# Editing a minibinder against 3-ketoacyl-ACP reductase

Our target is 3-ketoacyl-ACP reductase from Bacillales: MNLELKEKVVVVTGASKGIGKATAKKFAAEEAHVIITYDKDQKTALRTAEEIQAQGYSCQAVRLNLGNSESIRNAVTFIGKEFGGIDVLVNNAVFWGSAEPKFEPFEHTLTDNWYSVIDLNLKGTYLVTKAVLPYMRNREWGRLVHVSSNLAEDGMPGGTSYTASKSALFGFSKSLSLELAAQSIFSNVVMPGFTLTESNSSVFPQDMLKKHAESIPAKRLGTPDDAANLIVYLGSKANSFVTGEAVRVTGGK

We start from this 63-residue minibinder: DEREFLIRFLRQALDFAKDDPELKKLIEEMLKRVPKNKDVDSPDMIAFIYYYFFEEFRRKARK

Backbone model:
Amino acid sequence: MNLELKEKVVVVTGASKGIGKATAKKFAAEEAHVIITYDKDQKTALRTAEEIQAQGYSCQAVRLNLGNSESIRNAVTFIGKEFGGIDVLVNNAVFWGSAEPKFEPFEHTLTDNWYSVIDLNLKGTYLVTKAVLPYMRNREWGRLVHVSSNLAEDGMPGGTSYTASKSALFGFSKSLSLELAAQSIFSNVVMPGFTLTESNSSVFPQDMLKKHAESIPAKRLGTPDDAANLIVYLGSKANSFVTGEAVRVTGGK
Amino acid sequence: DEREFLIRFLRQALDFAKDDPELKKLIEEMLKRVPKNKDVDSPDMIAFIYYYFFEEFRRKARK
Repeated sequence: MNLELKEKVVVVTGASKGIGKATAKKFAAEEAHVIITYDKDQKTALRTAEEIQAQGYSCQAVRLNLGNSESIRNAVTFIGKEFGGIDVLVNNAVFWGSAEPKFEPFEHTLTDNWYSVIDLNLKGTYLVTKAVLPYMRNREWGRLVHVSSNLAEDGMPGGTSYTASKSALFGFSKSLSLELAAQSIFSNVVMPGFTLTESNSSVFPQDMLKKHAESIPAKRLGTPDDAANLIVYLGSKANSFVTGEAVRVTGGK
Repeated sequence: DEREFLIRFLRQALDFAKDDPELKKLIEEMLKRVPKNKDVDSPDMIAFIYYYFFEEFRRKARK
């Protein structure tokens, strides 16, 4: 299968580690020009970009704060002008809010904290997509891939703002797919489950990880590569007809 | 600091688990495992800890 990603300009938001990093690596290995974004952790983002460059691939790190409309506009304008357009946008960045996470009933939620999760995850995704779209339309080909979560369908007690922001991507993506498909611009949602990453594997006891793996029909934990494989396919020219869809990548859970 | 955010979350989860010795022991083990000098993905870990705790709650409630 030929992905036809050579020389494509690919933006992956929040891609210093985890699924975003795996996604950036896979696009870069297909000879795309990859731009990863970060907000505060420049050191990790530069390390990820350097790892990809060391393999002989193209990658650049650009600061982008999802909570700041000027930051979004400046980053996207820089990328669009530097590379002459943007072919693929992966909306991967996530933010849990500025307040501490808590095991709280819904009636105890703080209004400003609740909306901050919406502002950074949903509004930020909207603003990035809106800023990117002119650079994608000029190419008359494009792919939008939005990283949601299985929790958007399954629910999460104590997480109404997070699950609301992630489930809103279904309607957002569907509407975009209907507006843009005639221009060969597709929009899809990917819904990972629990994903074992470099940073989280040392914190969890092995018995906990084993029990969770046994609860998954595929009988193993998901990896960043499992989600990234679908993201890169949906973000490629090999995806010739999938648009407006939301796909779980959970091993059957 | 994402490390400090995760530590505060785990301490709150201990309070939630105070009447469940097995779950309490699990959270205490996680606290010992949090790296001192290493970046952590606190949002991803928090989502998994939430998911795991509520799977355990559902499983026990079905008894």

Every structure and binding outcome here is computed, and none is measured.

## Tyr50 to Arg

We begin in the binder's third helix, changing Tyr50 to Arg. The starting design has no reliable pose, so there are no old contacts to describe. The computed result is tighter binding, and this becomes the template, our best design so far.

Arg50 hydrogen-bonds to the target's backbone at Lys102 and Gly158 and lies against Phe103, Met156 and Gly158. Its long, hydrogen-donating side chain probably ties into both loops.

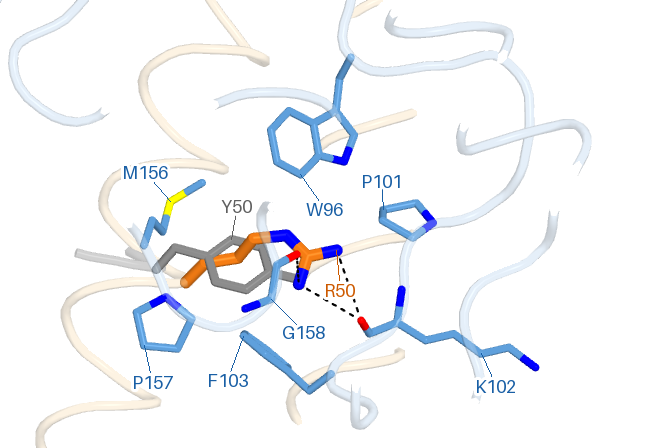
Tyr50 to Arg near the target's Lys102 and Gly158, with the old side chain gray, the new one orange and target residues blue. Throughout, dashed lines are the polar contacts of just the one model drawn; only those that persist from model to model count as bonds in the text.

## Arg8 to Trp and Glu56 to Arg

Arg8, in the first helix, touches the target's Glu100, while Glu56, in the third, forms a salt bridge with its Lys211. Relative to the template, changing them to Trp and Arg seems to disfavor complex formation.

No dependable pose remains. Both edits spoil a charge match, and we cannot separate their effects.

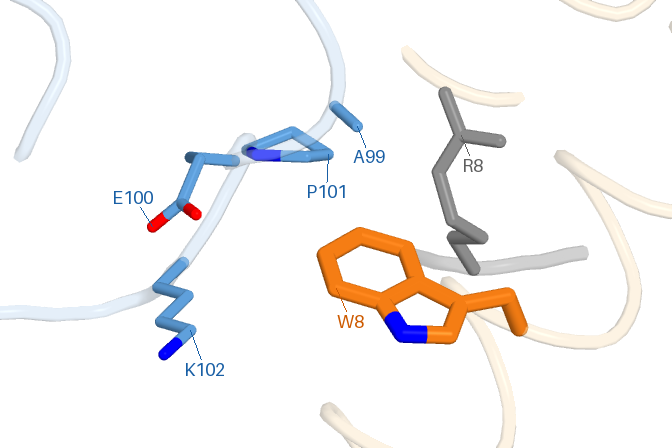
Arg8 to Trp near the target's Glu100 and Pro101.

## Arg50 to Ile

Now Arg50, which links the two target loops, becomes Ile. The predicted binding call is a loss.

The pose turns uncertain. Isoleucine's side chain cannot hydrogen-bond, so a greasy group alone appears insufficient here.

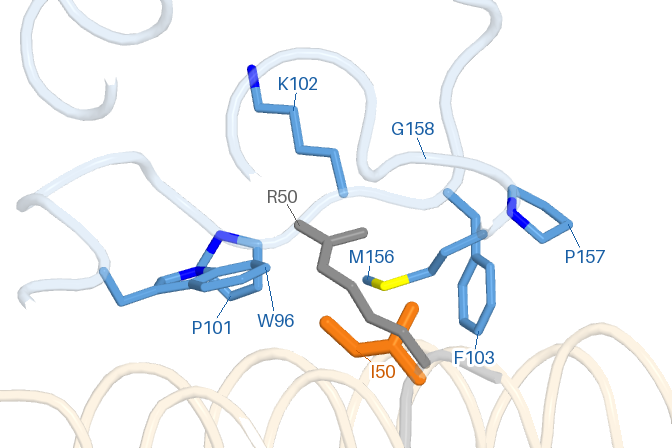
Arg50 to Ile near the target's Lys102, Phe103 and Gly158.

## Glu2 to Asp and Ile49 to Leu

Glu2, which pairs with the target's Lys17, becomes Asp, and Ile49, which rests on its Phe204, becomes Leu. Computed binding is essentially unaltered, so we keep the template.

Both contacts survive, presumably because each edit preserves the residue's chemistry.

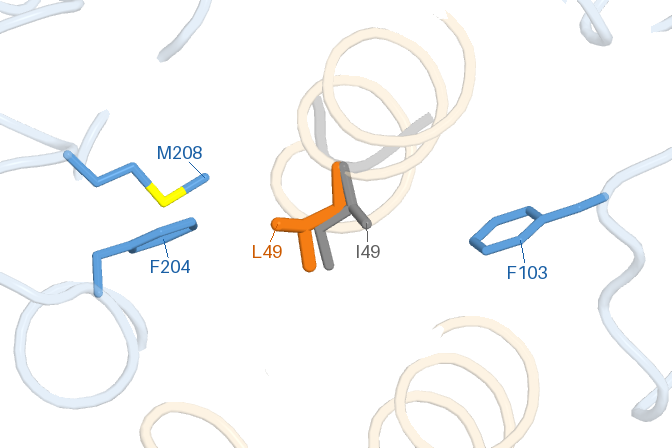
Ile49 to Leu near the target's Phe204 and Met208.

## Ser42 to Ala

Ser42, in the third helix, has no lasting contact with the target. Changing it to Ala seems to favor complex formation, and we carry this edit forward.

Ala42 makes no steady contact either. Elsewhere, the binder's Met30 gains the target's Met208, Arg33 bonds to the backbone of its Phe204, and the binder's Asp39 leaves the like-charged target Asp41. The effect may be indirect, perhaps through alanine's preference for helices.

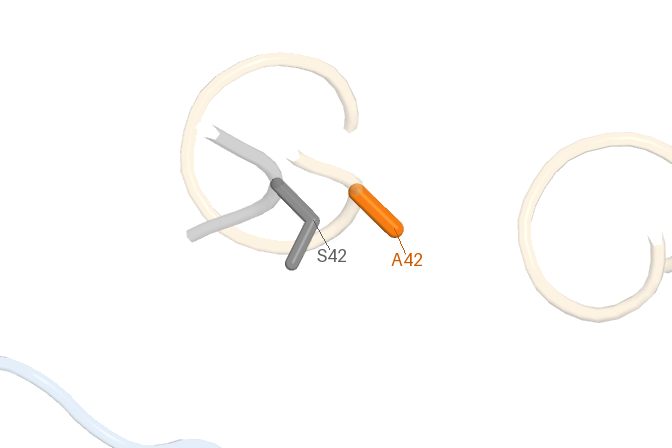
Ser42 to Ala, with no target residue close enough to draw.

## Arg50 to Glu

We change Arg50 to Glu, reversing the charge that faces the target's Lys102 and Gly158 backbone. The predicted call is a loss.

Glu50 keeps only the contact with Phe103. A carboxylate cannot donate hydrogen bonds to backbone carbonyls, so the likely shortcoming is shared with isoleucine.

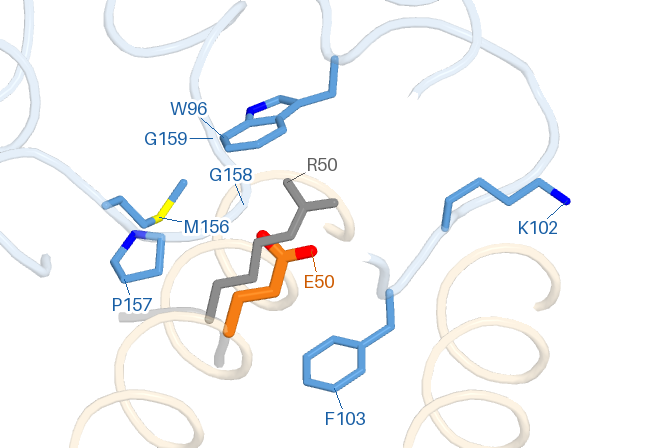
Arg50 to Glu near the target's Phe103, Met156 and Gly158.

## Phe48 to Gln

Phe48, in the third helix, nestles among the target's Phe194, Phe204, Met208 and His212. For the edit to Gln, we compute much weaker binding.

Gln48 bonds to the target's Thr195 backbone but loses Met208 and His212. One hydrogen bond apparently cannot replace a ring in this largely hydrophobic pocket.

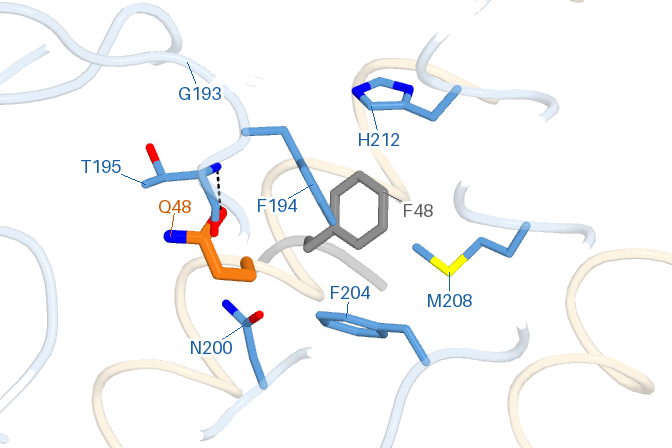
Phe48 to Gln among the target's Phe194, Thr195, Phe204, Met208 and His212.

## Glu56 to Pro

Glu56, the partner of the target's Lys211, becomes Pro. Against the template, this seems to disfavor the complex.

The salt bridge disappears and nothing steady replaces it. Proline may also distort the helix.

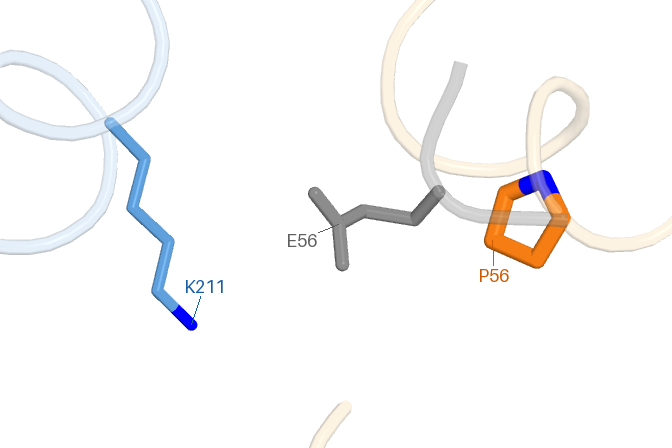
Glu56 to Pro near the target's Lys211.

## Gln12 to Tyr

Gln12, in the first helix, bonds to the target's Pro101 backbone and touches Lys102. With Tyr here, the predicted call is no real change, and the template stays.

Tyr12 bonds to Glu100 and covers Glu100 through Lys102, but the binder's Phe5, Arg8 and Ile46 lose contacts with that loop. The gains and losses may cancel.

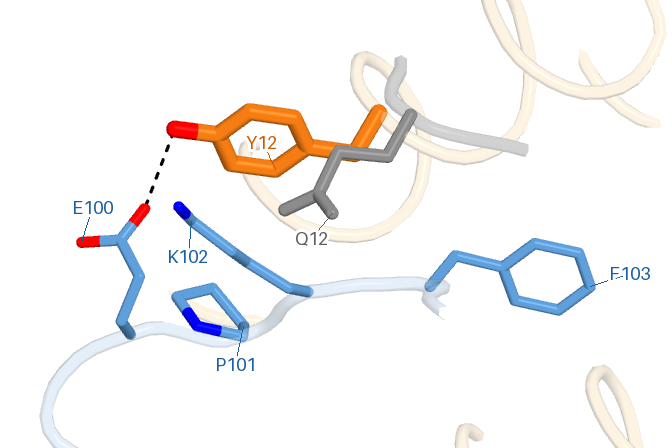
Gln12 to Tyr near the target's Glu100, Pro101 and Lys102.

## Met30 to Phe

Met30, in the second helix, fits against the target's Val203, Phe204, Pro205 and Met208. For Phe, computed binding is far weaker.

The model no longer places the binder with confidence. A rigid ring probably cannot follow this surface as flexible methionine does.

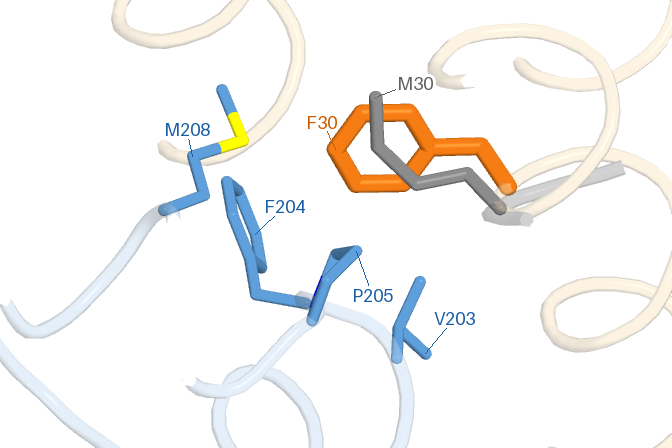
Met30 to Phe near the target's Val203, Phe204, Pro205 and Met208.

## Arg33 to Phe

One turn along, Arg33 lies on the target's Val203 and bonds to its Phe204 backbone. Changing it to Phe seems to work against complex formation.

The ring only grazes Ser202 and Val203, suggesting that arginine's reach and hydrogen bond both help.

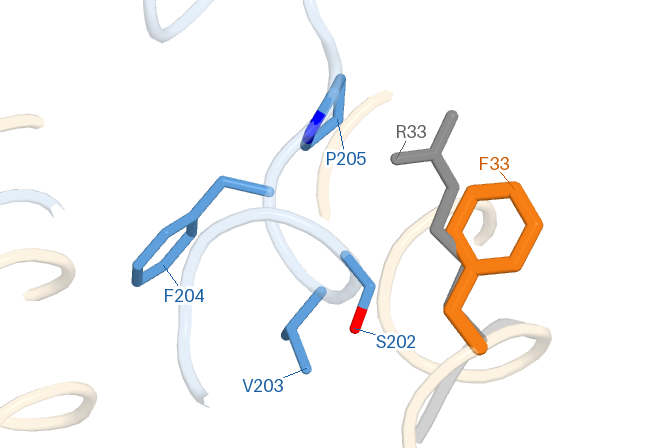
Arg33 to Phe near the target's Ser202, Val203 and Phe204.

## Met45 to Ile and Phe48 to Leu

Met45, in the third helix, touches the target's Ser199, Asn200, Val203 and Phe204, while Phe48 fills the neighboring pocket. With Ile and Leu in their places, the predicted call is a large loss.

Ile45 gives up Ser199 and Phe204, and Leu48 no longer reaches Met208 or His212. These shorter side chains probably underfill the site, though neither is tested alone.

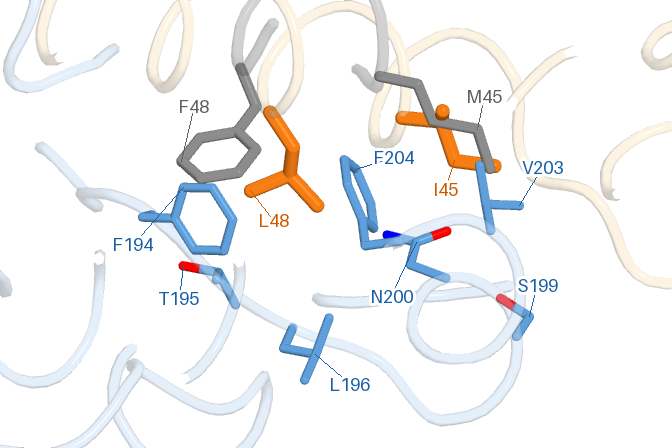
Met45 to Ile and Phe48 to Leu near the target's Phe194, Asn200, Val203 and Phe204.

## Arg33 to Tyr and Phe54 to Thr

Arg33, bonded to the target's Phe204 backbone, becomes Tyr, and Phe54, resting on its Pro157, becomes Thr. We compute far weaker binding.

There is no trustworthy pose. A ring may again be unsuitable at position 33, but shrinking Phe54 could matter too.

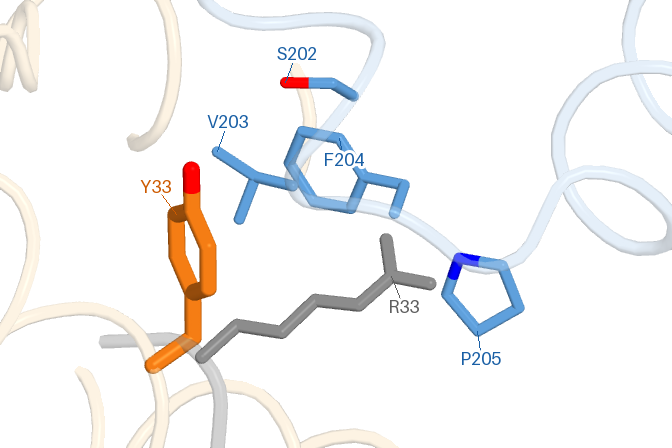
Arg33 to Tyr near the target's Val203 and Phe204.

## Arg33 to Asn and Glu56 to Pro

Here Arg33, beside the target's Val203 and Phe204, becomes Asn, and Glu56, paired with its Lys211, becomes Pro. The pair seems to disfavor the complex.

Asn33 bonds to the Val203 backbone instead, while the binder's Asn37 loses its hold on the target's Ser199, Ser202 and Val203. The salt bridge also goes. Pro56 alone was already a predicted loss, so asparagine's share is unclear.

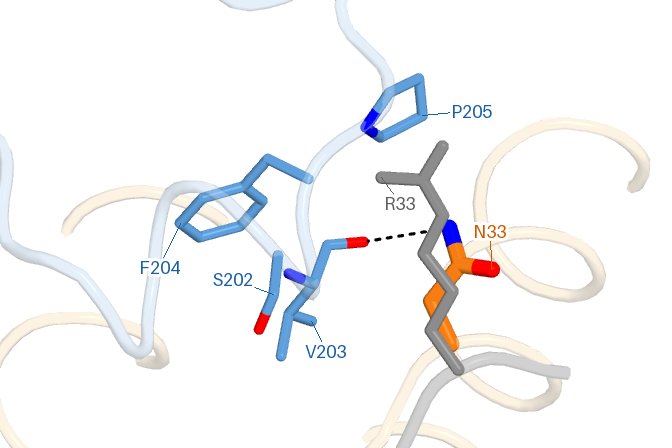
Arg33 to Asn near the target's Ser202, Val203 and Phe204.

## Phe5 to Ile and Tyr51 to Ile

Phe5, in the first helix, covers the target's Ala99 through Pro101. Tyr51, in the third, touches its Leu151 and His212 and bonds to Lys253. With both changed to Ile, the predicted call is a gain, giving us a new template.

Ile5 keeps Pro101, and Ile51 sits against Leu151 and Met156. The binder's Glu55 now forms a salt bridge with Lys253, perhaps because tyrosine has made room. We cannot credit either edit alone.

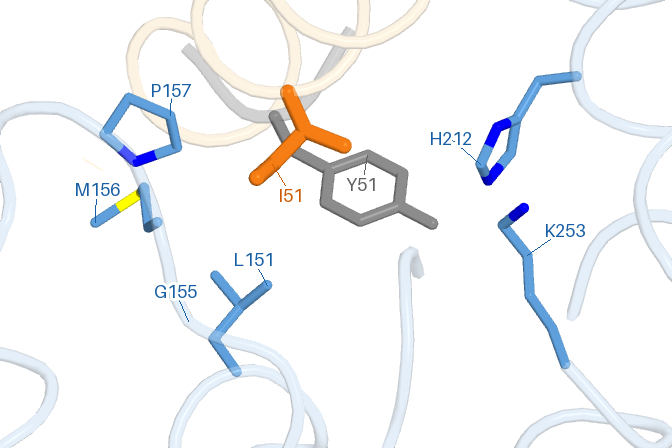
Tyr51 to Ile near the target's Leu151, Met156 and Lys253.

## Phe9 to Tyr and Pro43 to Met

Phe9, in the first helix, rests on the target's Pro101 and Phe103, and Pro43, early in the third, touches its Trp96. For Tyr and Met respectively, computed binding is tighter, and we keep both.

Tyr9 adds the target's Lys102, Met43 adds Pro101, and the binder's Phe53 meets Phe103. Arg50 now bonds to Gly158 but not Lys102. Broader coverage of the Pro101 loop may explain the pair's advantage.

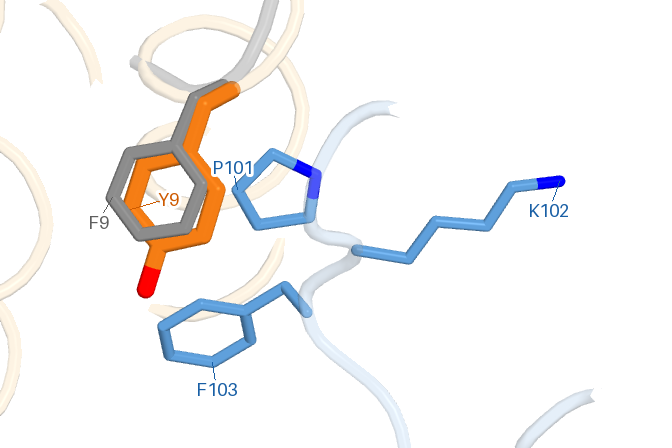
Phe9 to Tyr near the target's Pro101, Lys102 and Phe103.

## What this target wants from a binder

The best design carries Ile5, Tyr9, Ala42, Met43, Arg50 and Ile51. It has a confidently modelled interface and is predicted to bind far better than the start: DEREILIRYLRQALDFAKDDPELKKLIEEMLKRVPKNKDVDAMDMIAFIRIYFFEEFRRKARK

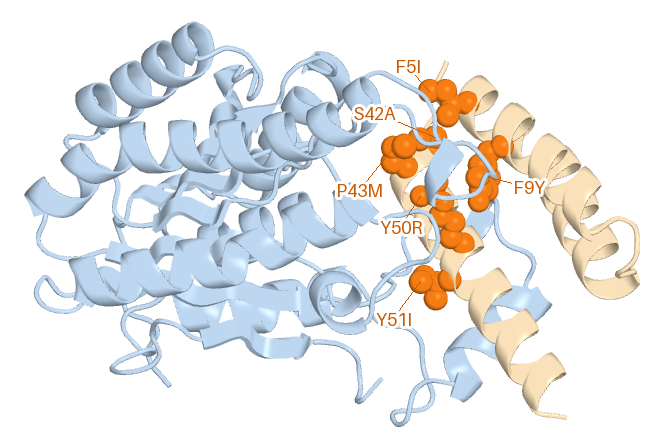
The final complex, with the target pale blue, the binder pale orange and side chains that differ from the start as orange spheres.

The predictions favor well-fitted hydrophobic side chains around the target's Phe204: an aromatic ring at binder position 48 and flexible methionines at 30 and probably 45. They favor long hydrogen-bond donors, arginines here, at 50 and 33, facing target backbone. Acidic residues at 55 and 56 complement the target's Lys253 and Lys211.

Ile5 with Ile51, and Tyr9 with Met43, are favored as pairs, and Ala42 seems to help indirectly. Positions 2, 12 and 49 appear to tolerate the edits tried. The predictions argue against rings at 30 or 33, glutamine at 48, isoleucine or glutamate at 50, proline at 56, and shortening 45 and 48 together.